# A two-helix minibinder on the isopropylmalate dehydratase small subunit

Our target is the small subunit of bacterial 3-isopropylmalate dehydratase, an enzyme of leucine biosynthesis. The binder is a 63-residue minibinder that meets it with two helices.

Target sequence: MIVEGSVLAIPRANIDTDQIIPARYLTRIDAAGMGVHLFEGMPDGERLLAQHPGASIVVTGENFGCGSSREHAAWALLDRGFKAVIAPSFARIFHENAYTNALVPVIVPQTIVDGLMSARHIAIDVDGETLRADGGEPIPFGLDALRKHFILGGGFLNYLNAKIPAVRAWEAAR

Starting binder sequence: SALDKMMGLLPKAIKYLFELVRLVKEAKDTGKEKEALKEKNQLKQKVYNYVVQFHEVKEEAKQ

The site has two main parts. One is greasy, built from the target's Phe150, Phe156, Leu157, Leu160, Ile164, Val167 and Trp170. The other is charged, with Arg28, Asp30, Arg70 and Glu71 grouped around Ile29. In the starting model, binder helix 1 lies mostly along the greasy part, while helix 2 runs from the charged loop to Phe156 and Leu146.

Nothing here is measured: the structures are computed, and each effect comes from comparing a structure prediction model's scores for the interface. Each variant is built on the current lead, which at first is the starting design.

## 1. E33K

Here binder Glu33, on helix 2, becomes lysine. The E33K variant's grip on the target is predicted to be far looser than before, so the lead stays. Glu33 forms a salt bridge with the target's Arg28, and its side chain hydrogen-bonds to the backbone of Ile29. Lys33 keeps only the packing on Ile29. The likely reason is charge: lysine is positive, and so is Arg28.

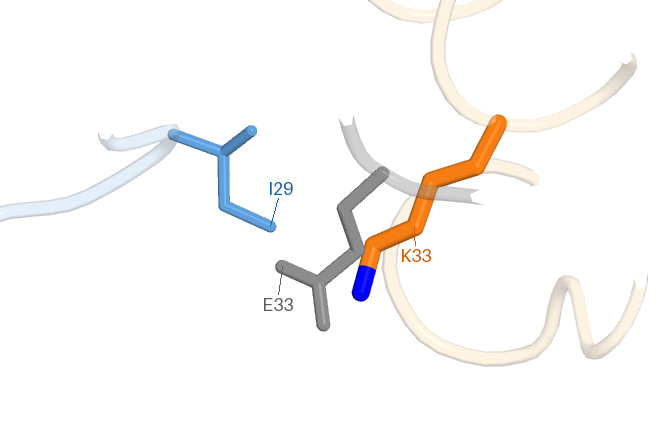
E33K, with the old side chain in gray, the new one in orange and the target's Ile29 in blue, the old binder being laid onto the new pose. Here and below, any dashes link polar atoms that lie close in one sampled model; only those that persist from model to model count as bonds in the text.

## 2. V24P

Next, Val24 on helix 1 becomes proline. My guess, from the prediction, is that V24P weakens binding severely; the lead is unchanged. Val24 packs against the target's Ile29, and with proline the model no longer places the binder with confidence. Proline fits poorly inside a helix, so the damage may be to the helix itself as much as to this one contact.

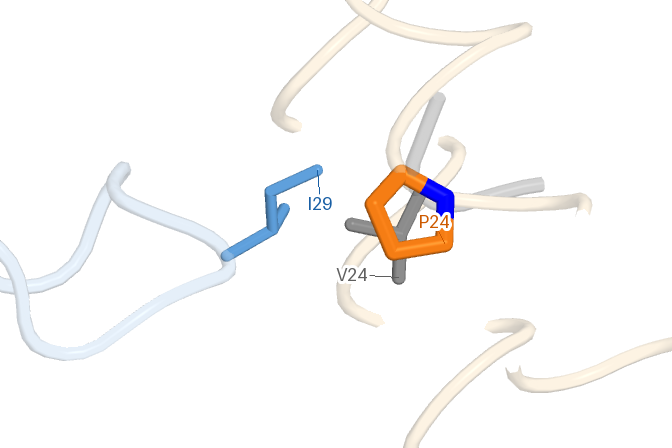
V24P beside the target's Ile29.

## 3. E33I/V52D

Two edits on helix 2: Glu33 becomes isoleucine and Val52 becomes aspartate. For binding to the target, E33I/V52D is predicted to be very harmful, and we keep the lead. Glu33 has the Arg28 and Ile29 contacts we met earlier, while Val52 packs on the target's Leu146. The variant gives no pose to trust. Isoleucine cannot pair with Arg28, and aspartate puts a charge where a greasy side chain sat, but the two effects cannot be separated.

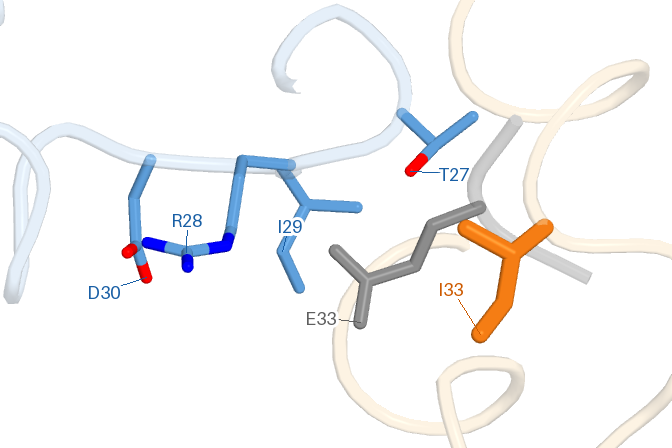
The E33I edit of this variant, with the target's Thr27, Arg28, Ile29 and Asp30.

## 4. I14T

Ile14, on helix 1, becomes threonine. The I14T variant's grip is predicted to be much looser than before, and the lead holds. Ile14 sits against three greasy target residues: Leu160, Ile164 and Val167. With threonine, the model loses its confident placement. Threonine is smaller and more polar, which probably suits this greasy patch badly.

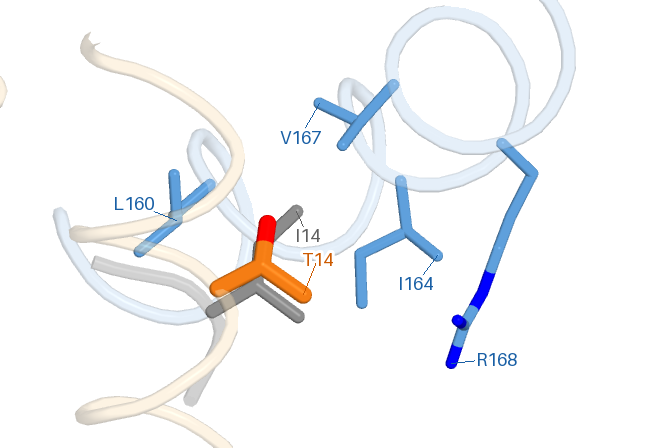
I14T with the target's Leu160, Ile164, Val167 and Arg168.

## 5. F18W/K28F

Both edits are on helix 1: Phe18 becomes tryptophan, and Lys28 becomes phenylalanine. My guess, following the model, is that F18W/K28F weakens binding by a large margin. The lead stays put. Phe18 packs on the target's Ile164; Lys28 packs on Ile29 and makes a salt bridge with Asp30. The new complex has no reliable pose. Phenylalanine cannot replace that salt bridge, a plausible part of the loss, though the tryptophan may share the blame.

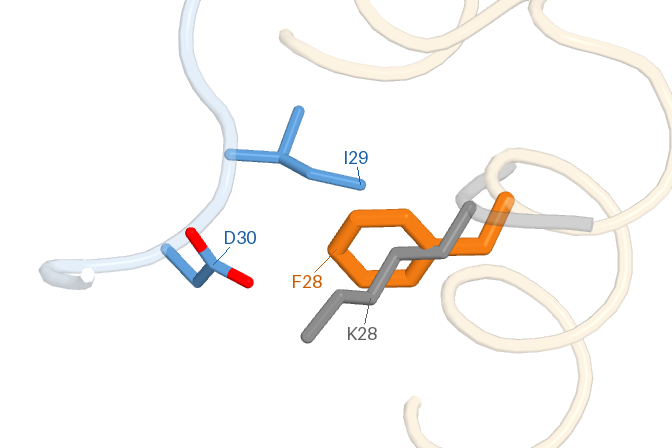
The K28F edit of this variant, with the target's Ile29 and Asp30.

## 6. E33Y

Position 33 again, now glutamate to tyrosine. For binding to the target, E33Y is predicted to be strongly harmful, so the lead is kept. The salt bridge with Arg28 and the hydrogen bond to Ile29's backbone are at stake, and the model finds no dependable arrangement without the glutamate. Tyrosine is polar but uncharged, so it cannot answer Arg28's charge; that is the likeliest reason.

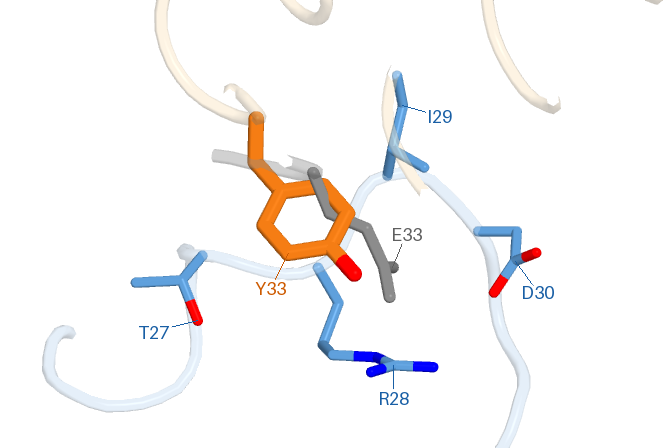
E33Y with the target's Thr27, Arg28, Ile29 and Asp30.

## 7. K40E/Y48A

On helix 2, Lys40 becomes glutamate and Tyr48 becomes alanine. The K40E/Y48A variant's grip is predicted to be far looser than before; the lead remains. Lys40 forms a salt bridge with the target's Glu71. Tyr48 hydrogen-bonds to Glu96 and Arg147 and packs on Thr100, Phe150 and Phe156. The variant's pose is too uncertain to read. Glutamate would face Glu71 with like charge, and alanine has no ring or hydroxyl, so either edit could hurt.

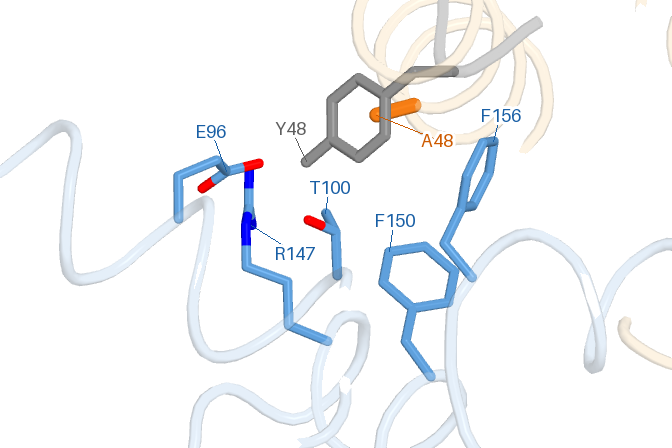
The Y48A edit of this variant, laid onto the earlier design's pose, with the target's Glu96, Thr100, Arg147, Phe150 and Phe156.

## 8. L20Q/H55A

One edit per helix: Leu20 becomes glutamine, and His55 becomes alanine. My guess, again from the prediction, is that L20Q/H55A weakens binding greatly. We go on with the same lead. Leu20 packs on the target's Leu157, while His55 packs on Leu146 and hydrogen-bonds to Tyr159. No firm pose survives. The pair swaps a greasy side chain for a polar one and removes a hydrogen-bonding group; we cannot say which matters more.

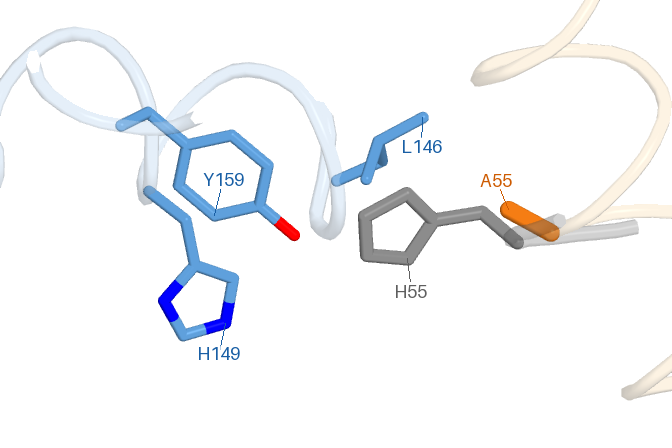
The H55A edit of this variant, with the target's Leu146, His149 and Tyr159.

## 9. N41D

Asn41, on helix 2, becomes aspartate. For binding to the target, N41D is predicted to be beneficial, and it becomes the current lead. Asn41 makes only faint contact with the target's Glu71. Asp41 forms a salt bridge with Arg70, despite the like charge of Glu71 nearby. Lys44 also gains a hydrogen bond to Thr100, while Lys40 loses its packing on Trp75. The new charge pairing with Arg70 is the probable source of the gain.

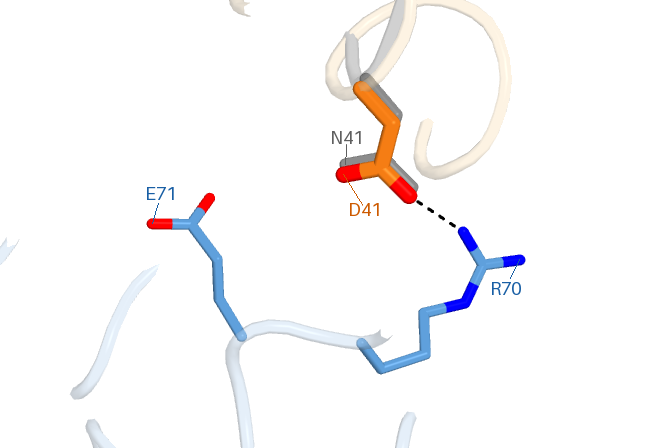
N41D with the target's Arg70 and Glu71.

## 10. E33K

The first edit returns, now on a lead carrying Asp41. The E33K variant's grip is predicted to be much looser than before, and the N41D lead stands. Glu33 still has its salt bridge with the target's Arg28 and its hydrogen bond to Ile29's backbone. This time lysine leaves no settled pose at all. The same inference fits: a positive side chain is poorly matched to Arg28, and Asp41 does not rescue it.

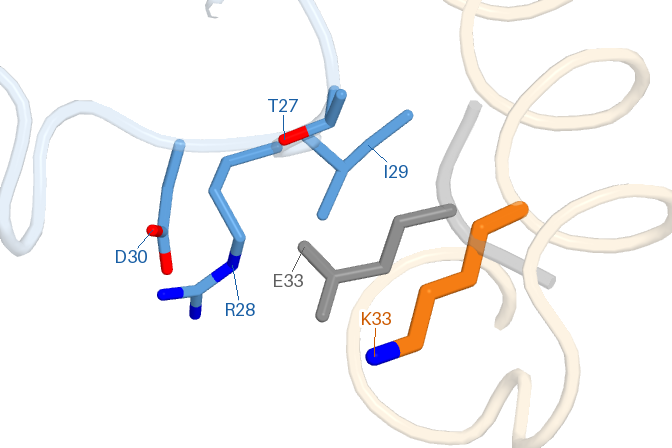
E33K laid onto the earlier design's pose, with the target's Thr27, Arg28, Ile29 and Asp30.

## 11. L3F/P11A

Two edits on helix 1: Leu3 becomes phenylalanine, and Pro11 becomes alanine. My guess, as the model has it, is that L3F/P11A strengthens binding, and this variant is the new lead. Leu3 has no steady contact, whereas Phe3 packs on the target's Trp170. Pro11 packs on Val167, Trp170 and Glu171; Ala11 only grazes them. Asp4 gains a hydrogen bond to Trp170. An aromatic side chain meeting Trp170 may explain the gain, but the edits were not tested apart.

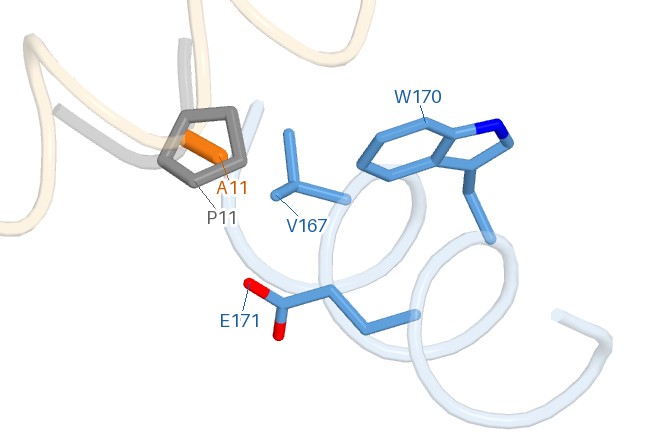
The P11A edit of this variant, with the target's Val167, Trp170 and Glu171.

## 12. K40M/V47W

On helix 2, Lys40 becomes methionine and Val47 becomes tryptophan. For binding to the target, K40M/V47W is predicted to be very harmful; the lead is retained. Met40 still packs on the target's Ile29 but loses the salt bridge with Glu71. Trp47 reaches Leu157 and Leu160 as well as Phe156, yet Leu20, Val24 and Glu33 each lose a contact. Perhaps the bulky tryptophan disturbs its surroundings, but the pair leaves this open.

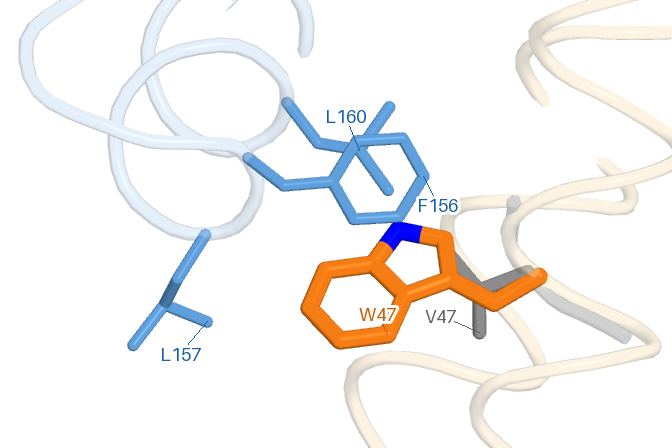
The V47W edit of this variant, with the target's Phe156, Leu157 and Leu160.

## 13. V47I

Val47 becomes isoleucine. The V47I variant's grip is predicted to be no tighter or looser than before, and the lead is not replaced. Both side chains pack on the target's Phe156. Around them, Lys40 trades its salt bridge with Glu71 for a hydrogen bond to Ile29's backbone. The two residues are both greasy and close in size, which probably accounts for the level result.

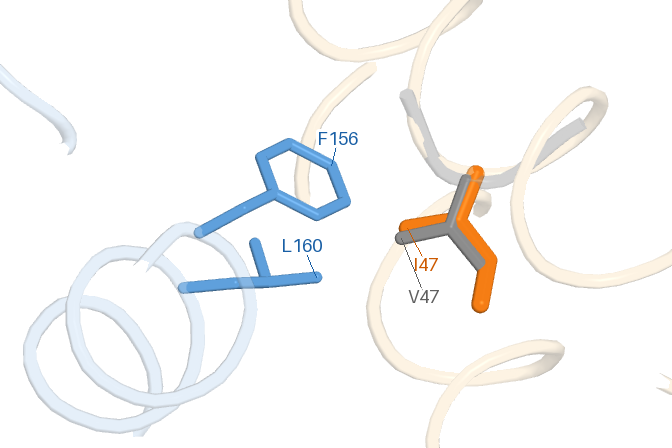
V47I with the target's Phe156 and Leu160.

## 14. A13L/L17G

On helix 1, Ala13 becomes leucine and Leu17 becomes glycine. My guess, in line with the prediction, is that A13L/L17G weakens binding heavily, so the lead stays. Leu13 packs on the target's Leu160, just as Ala13 did. Gly17 hardly meets Leu160, and Tyr48 loses its packing on Phe150 and Phe156. Glycine has no side chain to fill the space, a likely contributor, though the larger residue at 13 is not cleared.

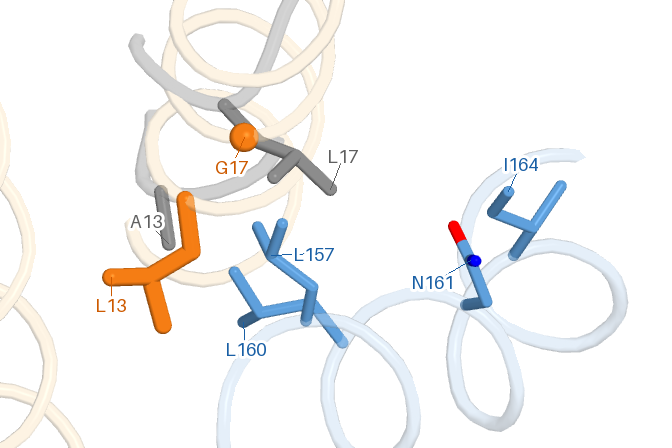
L17G and A13L with the target's Leu157, Leu160, Asn161 and Ile164.

## 15. A36L

Ala36, on helix 2, becomes leucine. For binding to the target, A36L is predicted to be inconsequential, and the lead does not change. Alanine and leucine alike make only slight contact with the target's Ile29. The extra greasy bulk seems to find little to press against here.

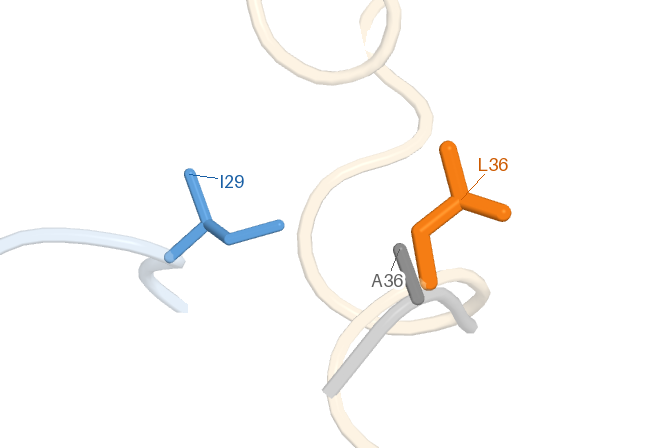
A36L with the target's Ile29.

## 16. K44R

Lys44, on helix 2, becomes arginine. The K44R variant's grip is predicted to be about as tight as before, leaving the lead in place. Both side chains form a salt bridge with the target's Glu71 and a hydrogen bond to Thr100. Arginine packs on Phe156 where lysine packs on Thr100. The positive charge is preserved, which likely explains the tie.

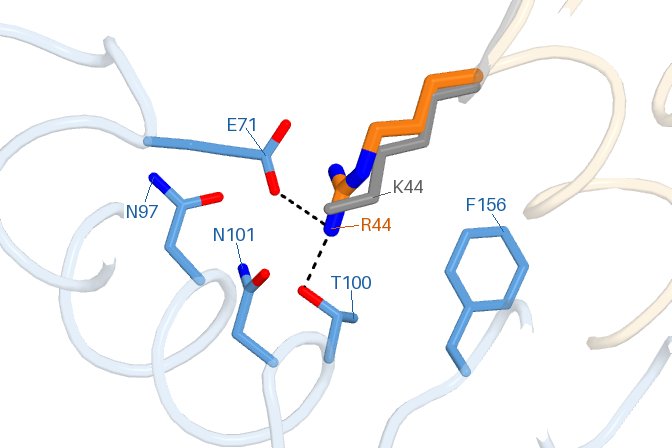
K44R with the target's Glu71, Asn97, Thr100, Asn101 and Phe156.

## 17. K34F

Lys34, at the loop end of helix 2, becomes phenylalanine. My guess, with the model, is that K34F leaves binding unchanged; the lead carries on. Either residue packs on the target's Thr27 and keeps a backbone-to-backbone hydrogen bond with it. That bond does not use the side chain, so the swap probably costs little.

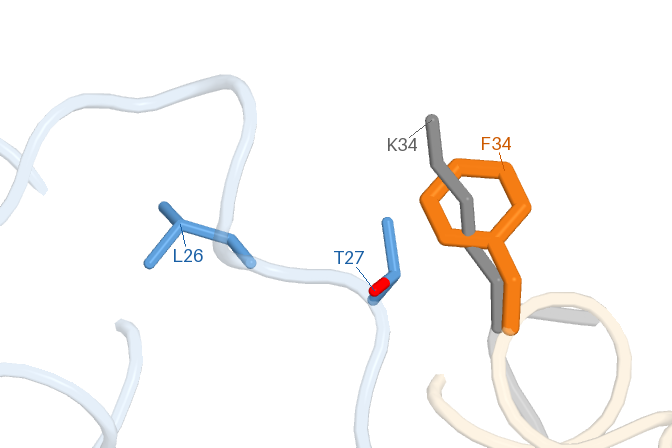
K34F with the target's Leu26 and Thr27.

## 18. L17K/V47A

Leu17 on helix 1 becomes lysine, and Val47 on helix 2 becomes alanine. For binding to the target, L17K/V47A is predicted to be beneficial, and it takes over as lead. Lys17 still packs on the target's Leu160 and adds a hydrogen bond to Asn161. Ala47 still packs on Phe156. Ile14 and Leu20 lose contacts with Leu160 and Leu157, respectively. The added polar contact may help, but the pair does not isolate it.

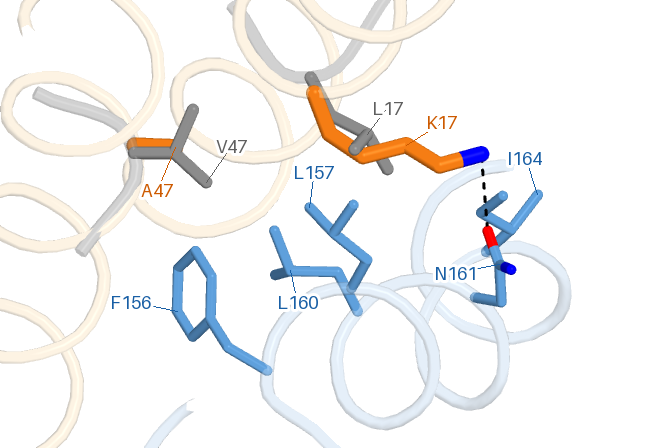
L17K and V47A with the target's Phe156, Leu157, Leu160, Asn161 and Ile164.

## What this target wants from a binder

The L17K/V47A variant is the overall best, also carrying L3F, P11A and N41D. Its predicted binding is far better than the starting design's.

Final binder sequence: SAFDKMMGLLAKAIKYKFELVRLVKEAKDTGKEKEALKEKDQLKQKAYNYVVQFHEVKEEAKQ

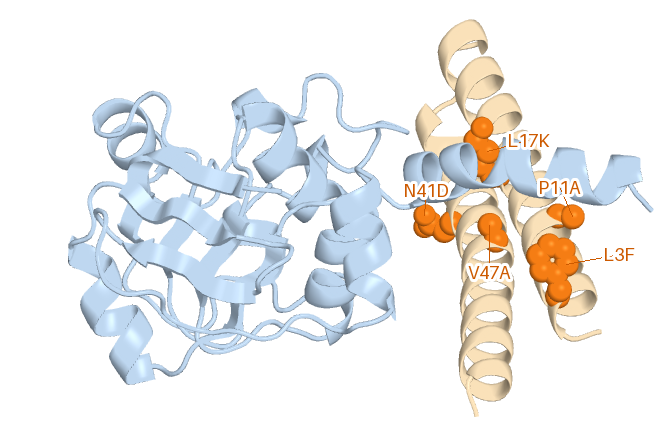
The whole final complex, with the target in pale blue, the binder in pale orange and the side chains that differ from the start as orange spheres.

At the charged end, the predictions favor matching charges. Position 33 wants glutamate facing the target's Arg28: lysine, tyrosine and, in a pair, isoleucine all fare far worse. Position 41 favors aspartate, near Arg70. Position 44 accepts lysine or arginine, near Glu71. Lysines 28 and 40 make similar pairings, but their replacements were tested only alongside other edits.

Along the greasy part, position 14 favors isoleucine over threonine. Position 47 takes valine or isoleucine equally, and alanine sits in the best design; tryptophan appears only in a losing pair. Position 17 works as leucine or as lysine, which can reach Asn161, while glycine is suspect. Phenylalanine at position 3 is promising against Trp170, though unproven alone. Tyr48 and His55 have rich contacts worth keeping, with the same caution.

Avoid proline at position 24, and avoid reversing the charge at 33. Positions 34 and 36 look tolerant of the single swaps tried, so they are poor places to look for large gains.